# Reading a nanobody interface with PqqD

A lone tyrosine, set in a loop among helices and acidic side chains, is the only aromatic residue of this site on PqqD, the pyrroloquinoline quinone biosynthesis peptide chaperone from Acidobacteriaceae.

Target sequence: MIDTSNRVPQLARGCRVQSRNEDETVLLIPEGLLRLKGAAAEILAFVDGQRTVSQITDALQAQYPPEAHAQIAQEVDGFLRSLHQRSVLLFKEA

Starting nanobody: QVQLVESGGGLVQVGGSLRLSCVVSGSVRNVFRRGWYRQAPGKRREMVADIINDGRTYYAGSVKGRFTISRDNAKKTSYLQMNNVKPEDTGVYYCRLPTPRTYWGQGTQVTVSS

Folding the sequences together gives this model.
């Protein structure tokens, strides 16, 4: 069991997602902005302070064919941890 | 306020080609993926193809190697190139934006004739 799977990701204070067009999403942070590409913006669309990491993974997997499911799980976990390492995302208890 | 409009459907001969287009109008937050689905009479709607903003594509086994999904983000358009069509490709084709809130187009009829 991954330690964060039952945790609830939430953007840190001063951070928010801004969609500028259908393909360009940025994460606004106190130091500036981060451009989000690929699945990162899709994952962040499910980060609502209520869903656990496991629930986010399940919701995304439901929209993709089975052959994508393992990669989705890996991408959700890796991306959210990378934001946590940058102090722009927190993991809370469920 | 968000509309998906399919075009390019119609009659095509077995073995022929057809290109479907889907234009998205309005502002849509967090669009990361576009898809095409189809529904034959009396059957469930099935996935045909998806394209991700990072370039990855996914295809149903029945169309892999024959259909190609692509996109033009500046025109807010996705395309489904249908080559070497077969009678079982007959159906209504829908474009889809599978974000947390899924949006569907109204559909365009494709009929494959011998």
């Amino acid at each position: 069991m991954i330690d964060t799977s039952n945790r609830v990701p939430q953007l840190a204070r001063g951070c928010r997602v801004q969609s500028r067009n259908e393909d360009e999403t940025v994460l606004l942070i106190p130091e500036g902005l981060l451009r989000l590409k690929g699945a990162a913006a899709e994952i962040l669309a499910f980060v609502d302070g209520q869903r656990t990491v496991s629930q986010i993974t399940d919701a995304l997997q439901a929209q993709y064919p089975p052959e994508a499911h393992a990669q989705i799980a890996q991408e959700v976990d890796g991306f959210l941890r990378s934001l946590h390492q940058r102090s722009v995302l927190l993991f809370k208890e469920a | 306020q968000v509309q998906l409009v399919e075009s390019g459907g119609g009659l095509v001969q077995v073995g022929g080609s057809l290109r479907l287009s889907c234009v998205v109008s309005g502002s849509v937050r967090n669009v990361f993926r576009r898809g095409w689905y189809r529904q034959a009479p009396g059957k469930r709607r099935e996935m045909v193809a998806d394209i991700i903003n990072d370039g990855r594509t996914y295809y149903a086994g029945s169309v892999k190697g024959r259909f190609t999904i692509s996109r033009d983000n500046a025109k807010k358009t996705s395309y489904l190139q249908m080559n070497n069509v077969k009678p079982e490709d007959t159906g209504v084709y829908y474009c889809r934006l599978p974000t947390p809130r899924t949006y569907w187009g109204q559909g365009t009829q494709v009929t494959v004739s011998s």

All structures and effects on binding here are computational predictions, not measurements. Numbering runs sequentially along each chain and follows no antibody scheme. Substitutions are always in the nanobody, whose binding loops are CDR1, CDR2 and CDR3. Each design is built from and compared with the reference, the best design so far.

## Design 1: Tyr58 to Phe, Thr99 to Ile

Problem: What follows from removing these hydroxyls in CDR2 and CDR3?

Solution: Predicted binding is reduced, so the starting nanobody remains the reference. Tyr58 rests against target Tyr64, Pro65 and Ala68, while Thr99 has no stable partner. The variant cannot be placed reliably, leaving the cause open.

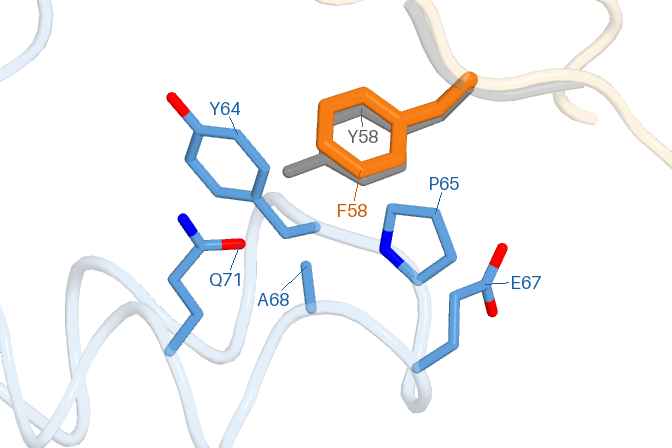
Tyr58 to Phe, overlaid on the reference pose near target Tyr64 and Pro65, with the old side chain gray, the new orange and the target's residues blue. Throughout, dashed lines are the polar contacts of just the one model drawn; the text goes by what most predictions agree on, which may be fewer bonds.

## Design 2: Asn30 to Thr, Arg33 to Lys, Asp54 to Glu

Problem: How do conservative substitutions in CDR1 and CDR2 fare?

Solution: The design ranks worse and is dropped. In the reference, Asn30 hydrogen-bonds to target Ser19, Arg33 to target Gln63 and Tyr64, and Asp54 touches target Gly38. Similar chemistry may not preserve that geometry, but the new pose is uncertain.

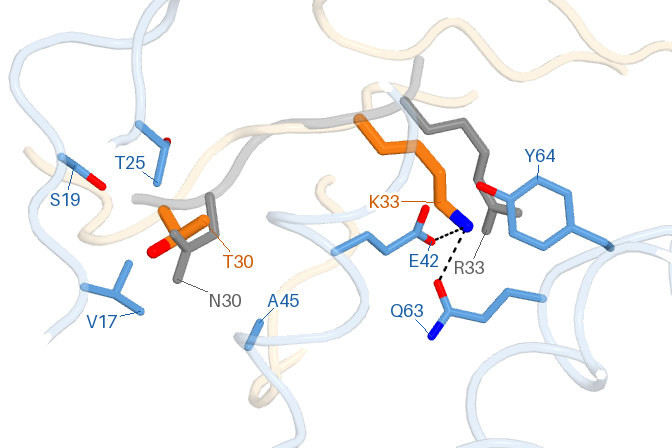
Arg33 to Lys and Asn30 to Thr, with target Ser19, Gln63 and Tyr64.

## Design 3: Arg56 to Tyr, Tyr58 to Arg

Problem: What happens when these CDR2 residues trade places?

Solution: The result is a poorer predicted binder and is discarded. Although no dependable pose emerges, tyrosine cannot reproduce Arg56's salt bridge to target Glu75, and position 58 loses the ring that lay against target Pro65.

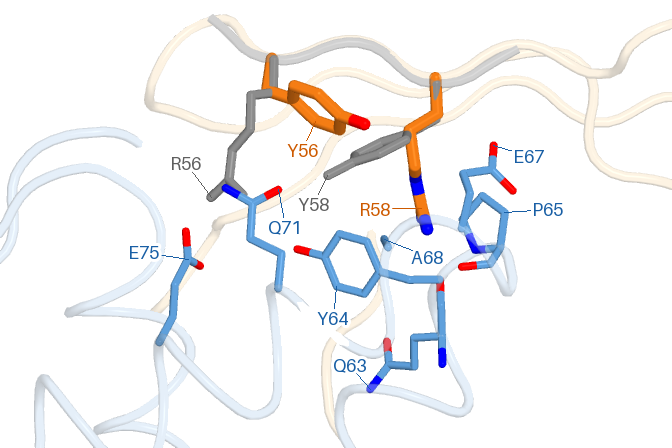
Tyr58 to Arg and Arg56 to Tyr, overlaid on the reference pose near target Pro65 and Glu75.

## Design 4: Asn30 to Ser, Pro98 to Tyr

Problem: What comes of a smaller CDR1 residue and an aromatic in CDR3?

Solution: Predicted binding is improved, and both are kept. Ser30 retains the backbone hydrogen bond to target Ser19 and bonds to target Thr25, while binder Val31 gains a backbone-to-backbone bond with target Glu22. Tyr98, like proline, only grazes target Gln63, so CDR1 seems the likelier source.

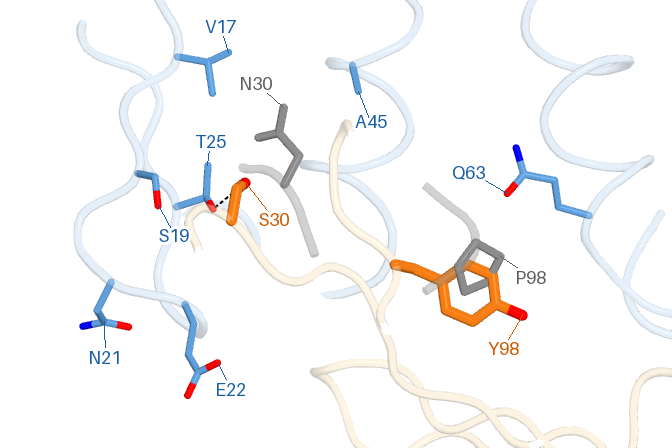
Asn30 to Ser and Pro98 to Tyr, with target Ser19, Thr25 and Gln63.

## Design 5: Ile52 to Arg

Problem: How does a positive charge suit this CDR2 position?

Solution: The modelled interface improves, giving a new reference. Isoleucine leaned on target Tyr64, whereas arginine lies against target Gly38 and forms a salt bridge with target Glu75. Its length probably brings the charge within reach of that acidic helix residue.

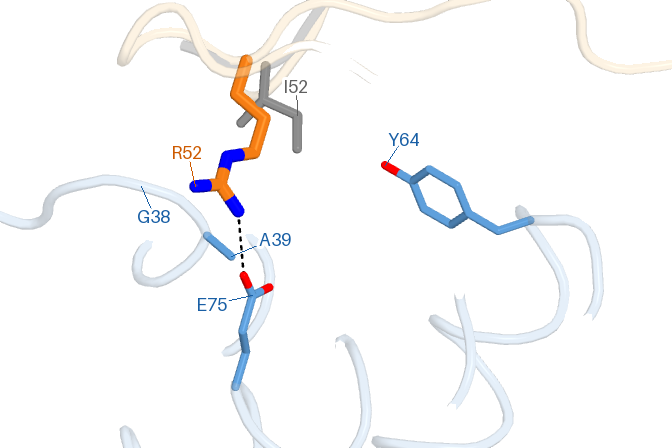
Ile52 to Arg, with target Gly38, Tyr64 and Glu75.

## Design 6: Val31 to Leu, Arg52 to Ser, Arg96 to Asn

Problem: What results from one substitution in each loop?

Solution: Predicted binding is greatly reduced, and the reference stands. The pose is unresolved, but serine cannot supply Arg52's salt bridge. The others may contribute: Val31 sits against target Glu22, and Arg96 skims target Gln63.

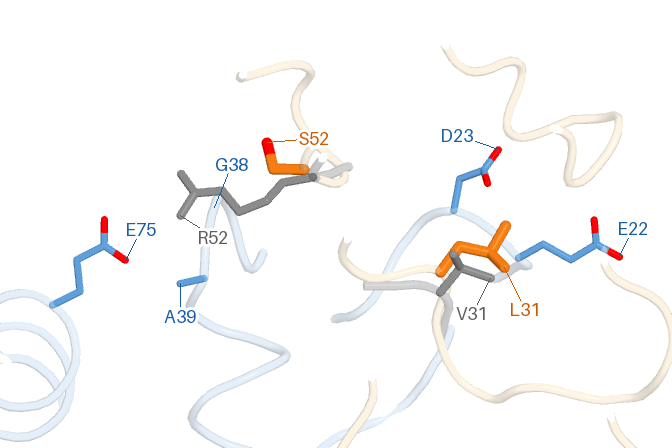
Val31 to Leu and Arg52 to Ser, with target Glu22 and Glu75.

## Design 7: Arg29 to Gly, Pro100 to Lys

Problem: What does more backbone freedom in CDR1 and CDR3 do?

Solution: The pair is predicted to be advantageous and is retained. Arg29's packing against target Ser19 gives way to glancing contacts, and Lys100 just brushes target Ala45, where proline had no lasting contact. These contacts do not explain the gain.

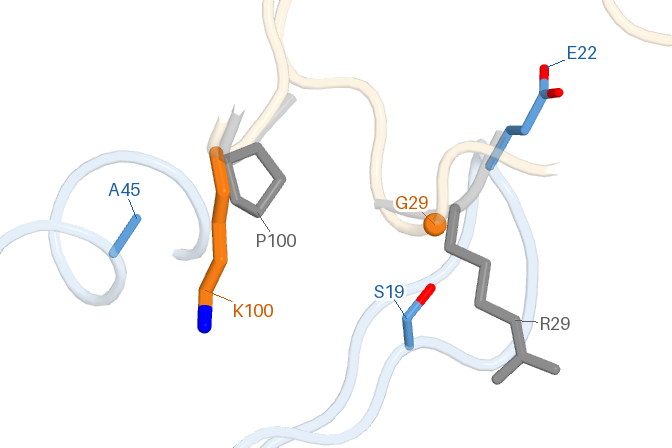
Arg29 to Gly and Pro100 to Lys, with target Ser19, Glu22 and Ala45.

## Design 8: Arg34 to Gly, Arg52 to Leu

Problem: How do neutral replacements for these CDR1 and CDR2 arginines compare?

Solution: The design ranks far worse and is set aside. Its placement is uncertain, but neither new residue can keep the salt bridges to target Glu22 and Glu75, suggesting that charge pairing matters.

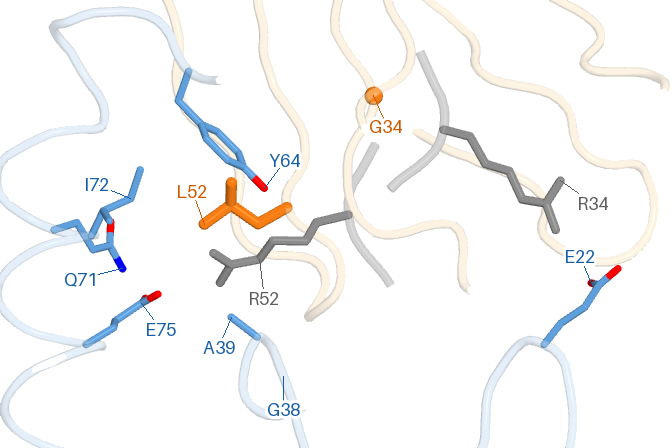
Arg52 to Leu and Arg34 to Gly, with target Glu22 and Glu75.

## Design 9: Arg56 to Gln, Tyr58 to Trp

Problem: What do an amide and a larger ring bring to CDR2?

Solution: This is a better predicted binder and becomes the reference. Gln56 preserves the hydrogen bond to target Gln71. Trp58 covers target Tyr64, Pro65 and Ala68 as tyrosine did, and also reaches target Glu67. Broader packing may help, though neither substitution is tested alone.

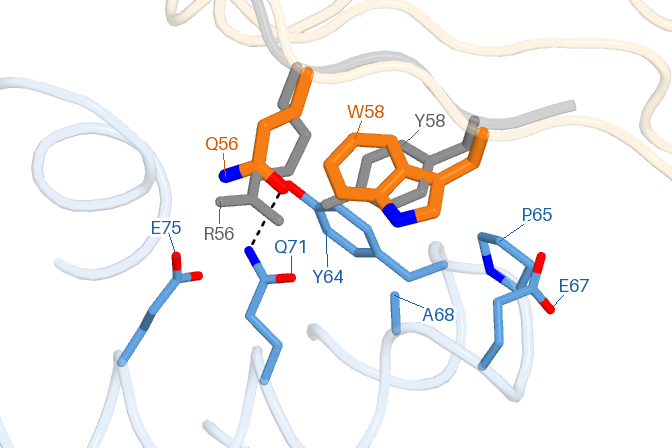
Tyr58 to Trp and Arg56 to Gln, with target Tyr64, Pro65, Glu67 and Gln71.

## Design 10: Arg101 to Asn

Problem: What is the effect of removing this CDR3 charge?

Solution: Predicted binding is essentially unchanged, and the reference keeps arginine. Neither residue engages the target steadily, which probably explains the tolerance.

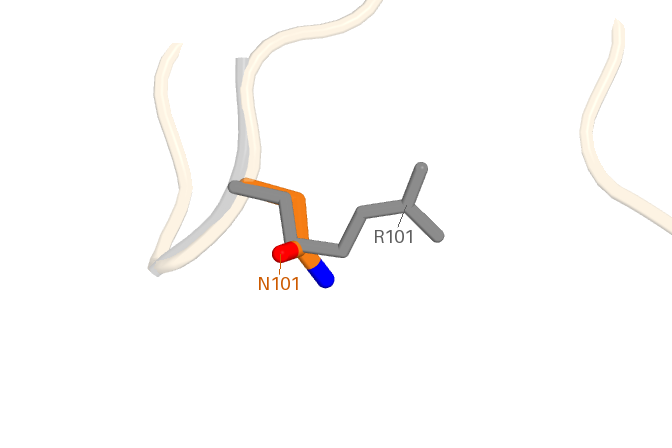
Arg101 to Asn, with no target residue near enough to draw.

## Design 11: Asn53 to Ser, Tyr98 to Ser, Arg101 to Asn

Problem: How do smaller polar residues fare in CDR2 and CDR3?

Solution: The design ranks better, and all three carry forward. Ser53 hydrogen-bonds to the backbone of target Gly38, which asparagine hardly reached. Binder Arg33 shifts its bond from the backbone of target Gln63 to the side chain. Ser98 and Asn101 make no lasting contact, so Ser53 is a plausible but unproven cause.

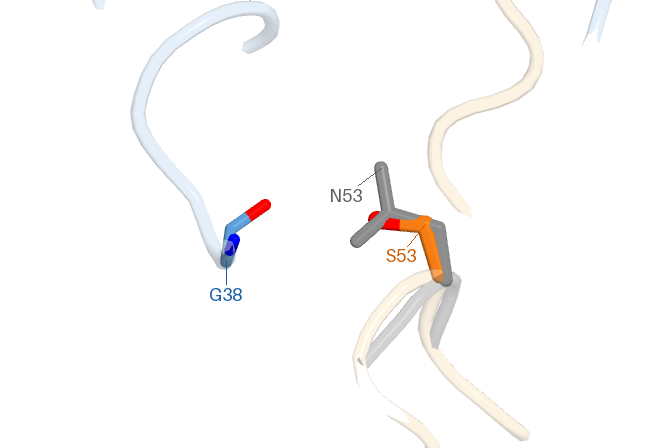
Asn53 to Ser, with target Gly38.

## Design 12: Arg33 to Gly, Asp54 to Glu

Problem: What if CDR1 sheds a side chain while a CDR2 acid lengthens?

Solution: The modelled interface deteriorates sharply, and neither is kept. Glycine loses Arg33's salt bridge to target Glu42 and bonds to target Gln63 and Tyr64. Glu54 gains hydrogen bonds to the target backbone at Gly38 and Ala39, but binder Ser53 loses its own.

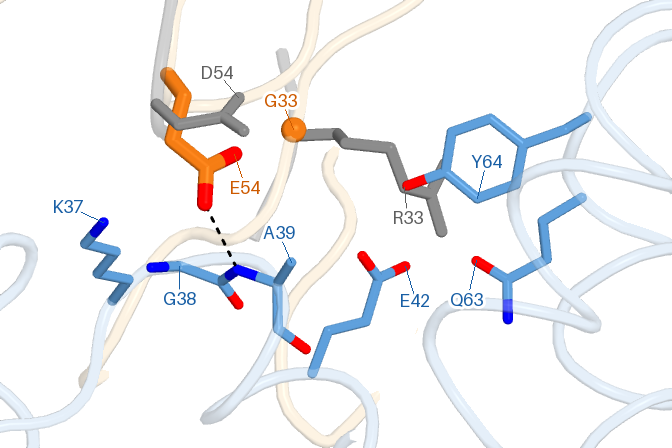
Asp54 to Glu and Arg33 to Gly, with target Gly38, Glu42 and Tyr64.

## Design 13: Arg33 to Lys, Trp58 to Gly

Problem: How does another cation in CDR1 combine with glycine in CDR2?

Solution: Predicted binding is much reduced, so the reference holds. No trustworthy pose results. Glycine has no ring to cover target Pro65, and lysine may not match arginine's hydrogen bonding.

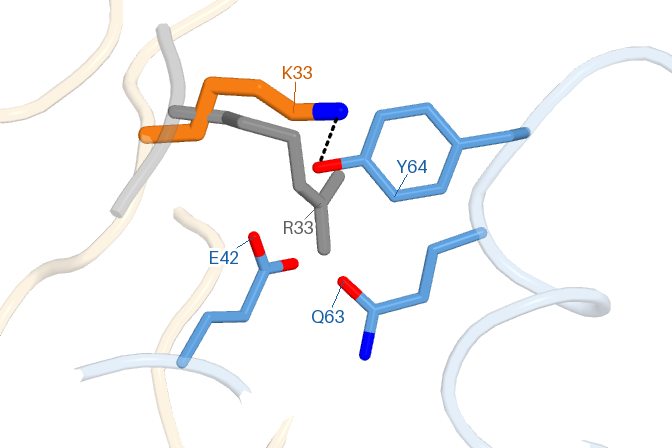
Arg33 to Lys, with target Glu42, Gln63 and Tyr64.

## Design 14: Phe32 to Gly

Problem: What does removing this CDR1 ring do?

Solution: It is predicted to be severely damaging, and Phe32 stays. The ring covers target Ala41, Glu42 and Ala45, a helix face whose small alanines probably leave room for it. Glycine loses that packing, and nearby binder Ser30 shifts from target Ser19 to Asp23, suggesting that the ring also positions the loop.

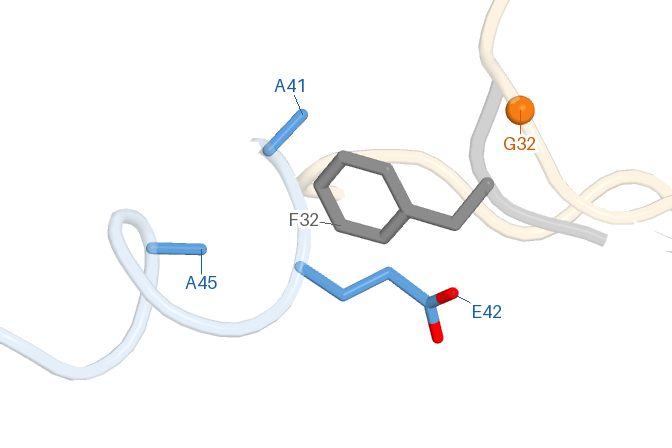
Phe32 to Gly, with target Ala41, Glu42 and Ala45.

## Design 15: Arg33 to Glu

Problem: What follows from reversing this CDR1 charge?

Solution: The design ranks worse and is not adopted. Glutamate still touches target Tyr64 but loses arginine's hydrogen bonds and salt bridge, and may repel target Glu42. Binder Ser53 also releases target Gly38.

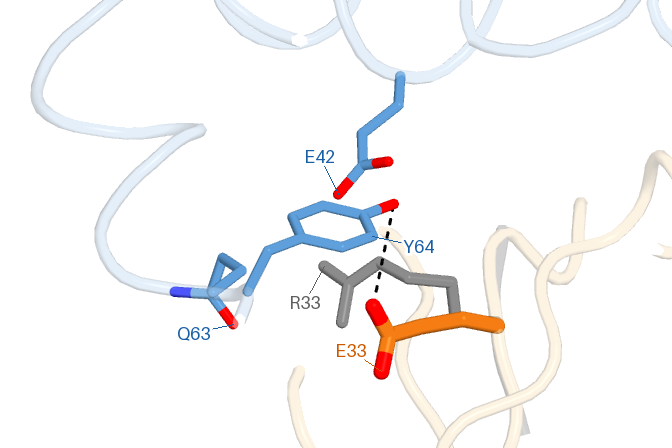
Arg33 to Glu, with target Glu42, Gln63 and Tyr64.

## Design 16: Ser53 to Asn, Trp58 to Lys

Problem: How does CDR2 fare with asparagine restored and lysine added?

Solution: This much poorer predicted binder is discarded. Asn53 loses the bond to target Gly38. Lys58 leaves the patch around target Pro65 and bonds to target Gln71 in place of binder Gln56. A flexible chain probably replaces a broad ring poorly.

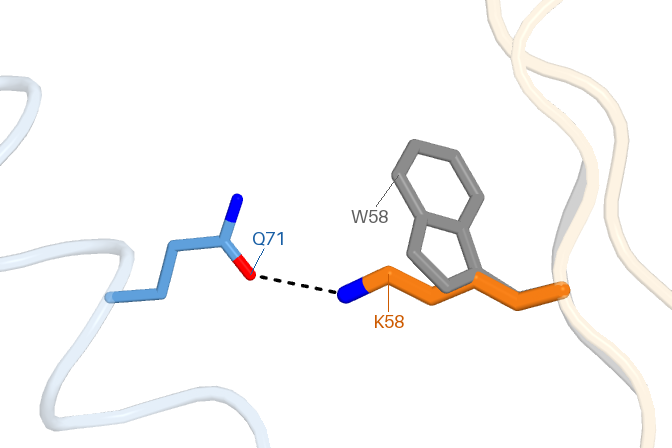
Trp58 to Lys near target Gln71, with the old binder overlaid on the new pose.

## Design 17: Val31 to Phe, Arg33 to Gln

Problem: What do added bulk and less charge do in CDR1?

Solution: The modelled interface deteriorates greatly, leaving the reference in place. Gln33 still contacts target Gln63 and Tyr64 but cannot form a salt bridge. Target Glu22 loses its backbone bond to binder position 31 and its salt bridge with binder Arg34. Either substitution could be responsible.

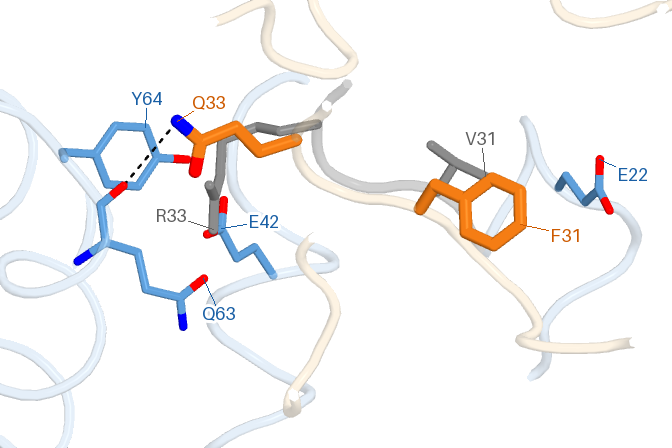
Arg33 to Gln and Val31 to Phe, with target Glu22, Glu42 and Gln63.

## Design 18: Phe32 to Met, Arg52 to Lys

Problem: How do another hydrophobe in CDR1 and another cation in CDR2 compare?

Solution: The pair ranks far worse and is dropped. Without a reliable pose, one can only infer that methionine lacks the flat face for the target helix, or lysine the reach to target Glu75.

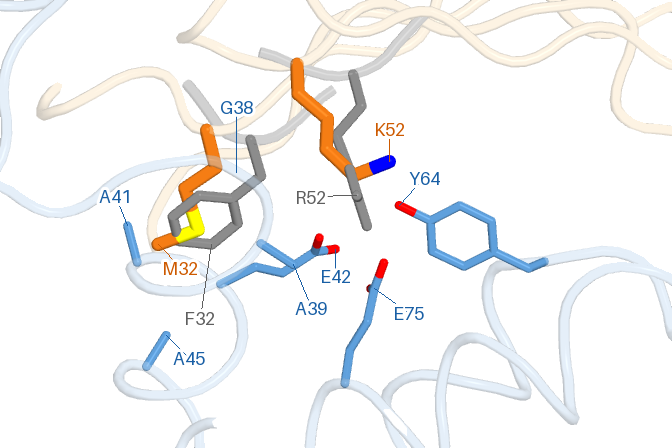
Arg52 to Lys and Phe32 to Met, with target Ala41, Ala45 and Glu75.

## What the target wants from a binder

Design 11 is the best overall, ranking far better than the start with a confidently predicted interface. It carries Gly29, Ser30, Arg52, Ser53, Gln56, Trp58, Ser98, Lys100 and Asn101.

Final nanobody: QVQLVESGGGLVQVGGSLRLSCVVSGSVGSVFRRGWYRQAPGKRREMVADIRSDGQTWYAGSVKGRFTISRDNAKKTSYLQMNNVKPEDTGVYYCRLSTKNTYWGQGTQVTVSS

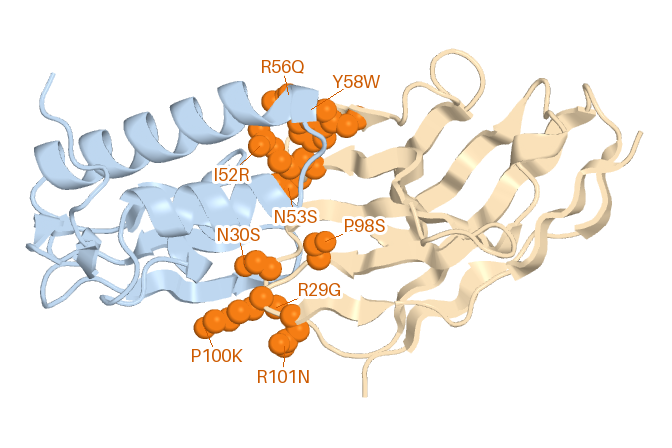
The final complex, with the target pale blue, the binder pale orange and side chains that differ from the start as orange spheres.

The predictions favor an interface carried by CDR1 and CDR2, with little contact from CDR3. They favor aromatic rings at binder position 32, against target Ala41 and Ala45, and at 58, over target Tyr64, Pro65 and Ala68. Arginines at binder positions 33, 34 and 52 pair with target Glu42, Glu22 and Glu75, respectively. Serines at 30 and 53 and glutamine at 56 supply the binder's surrounding hydrogen bonds.

The evidence is clearest for binder Phe32, Arg33 and Arg52, each isolated by a single substitution. The predictions argue against stripping the rings or neutralizing or reversing the paired charges, and give no support for lysine as a stand-in at 33 or 52.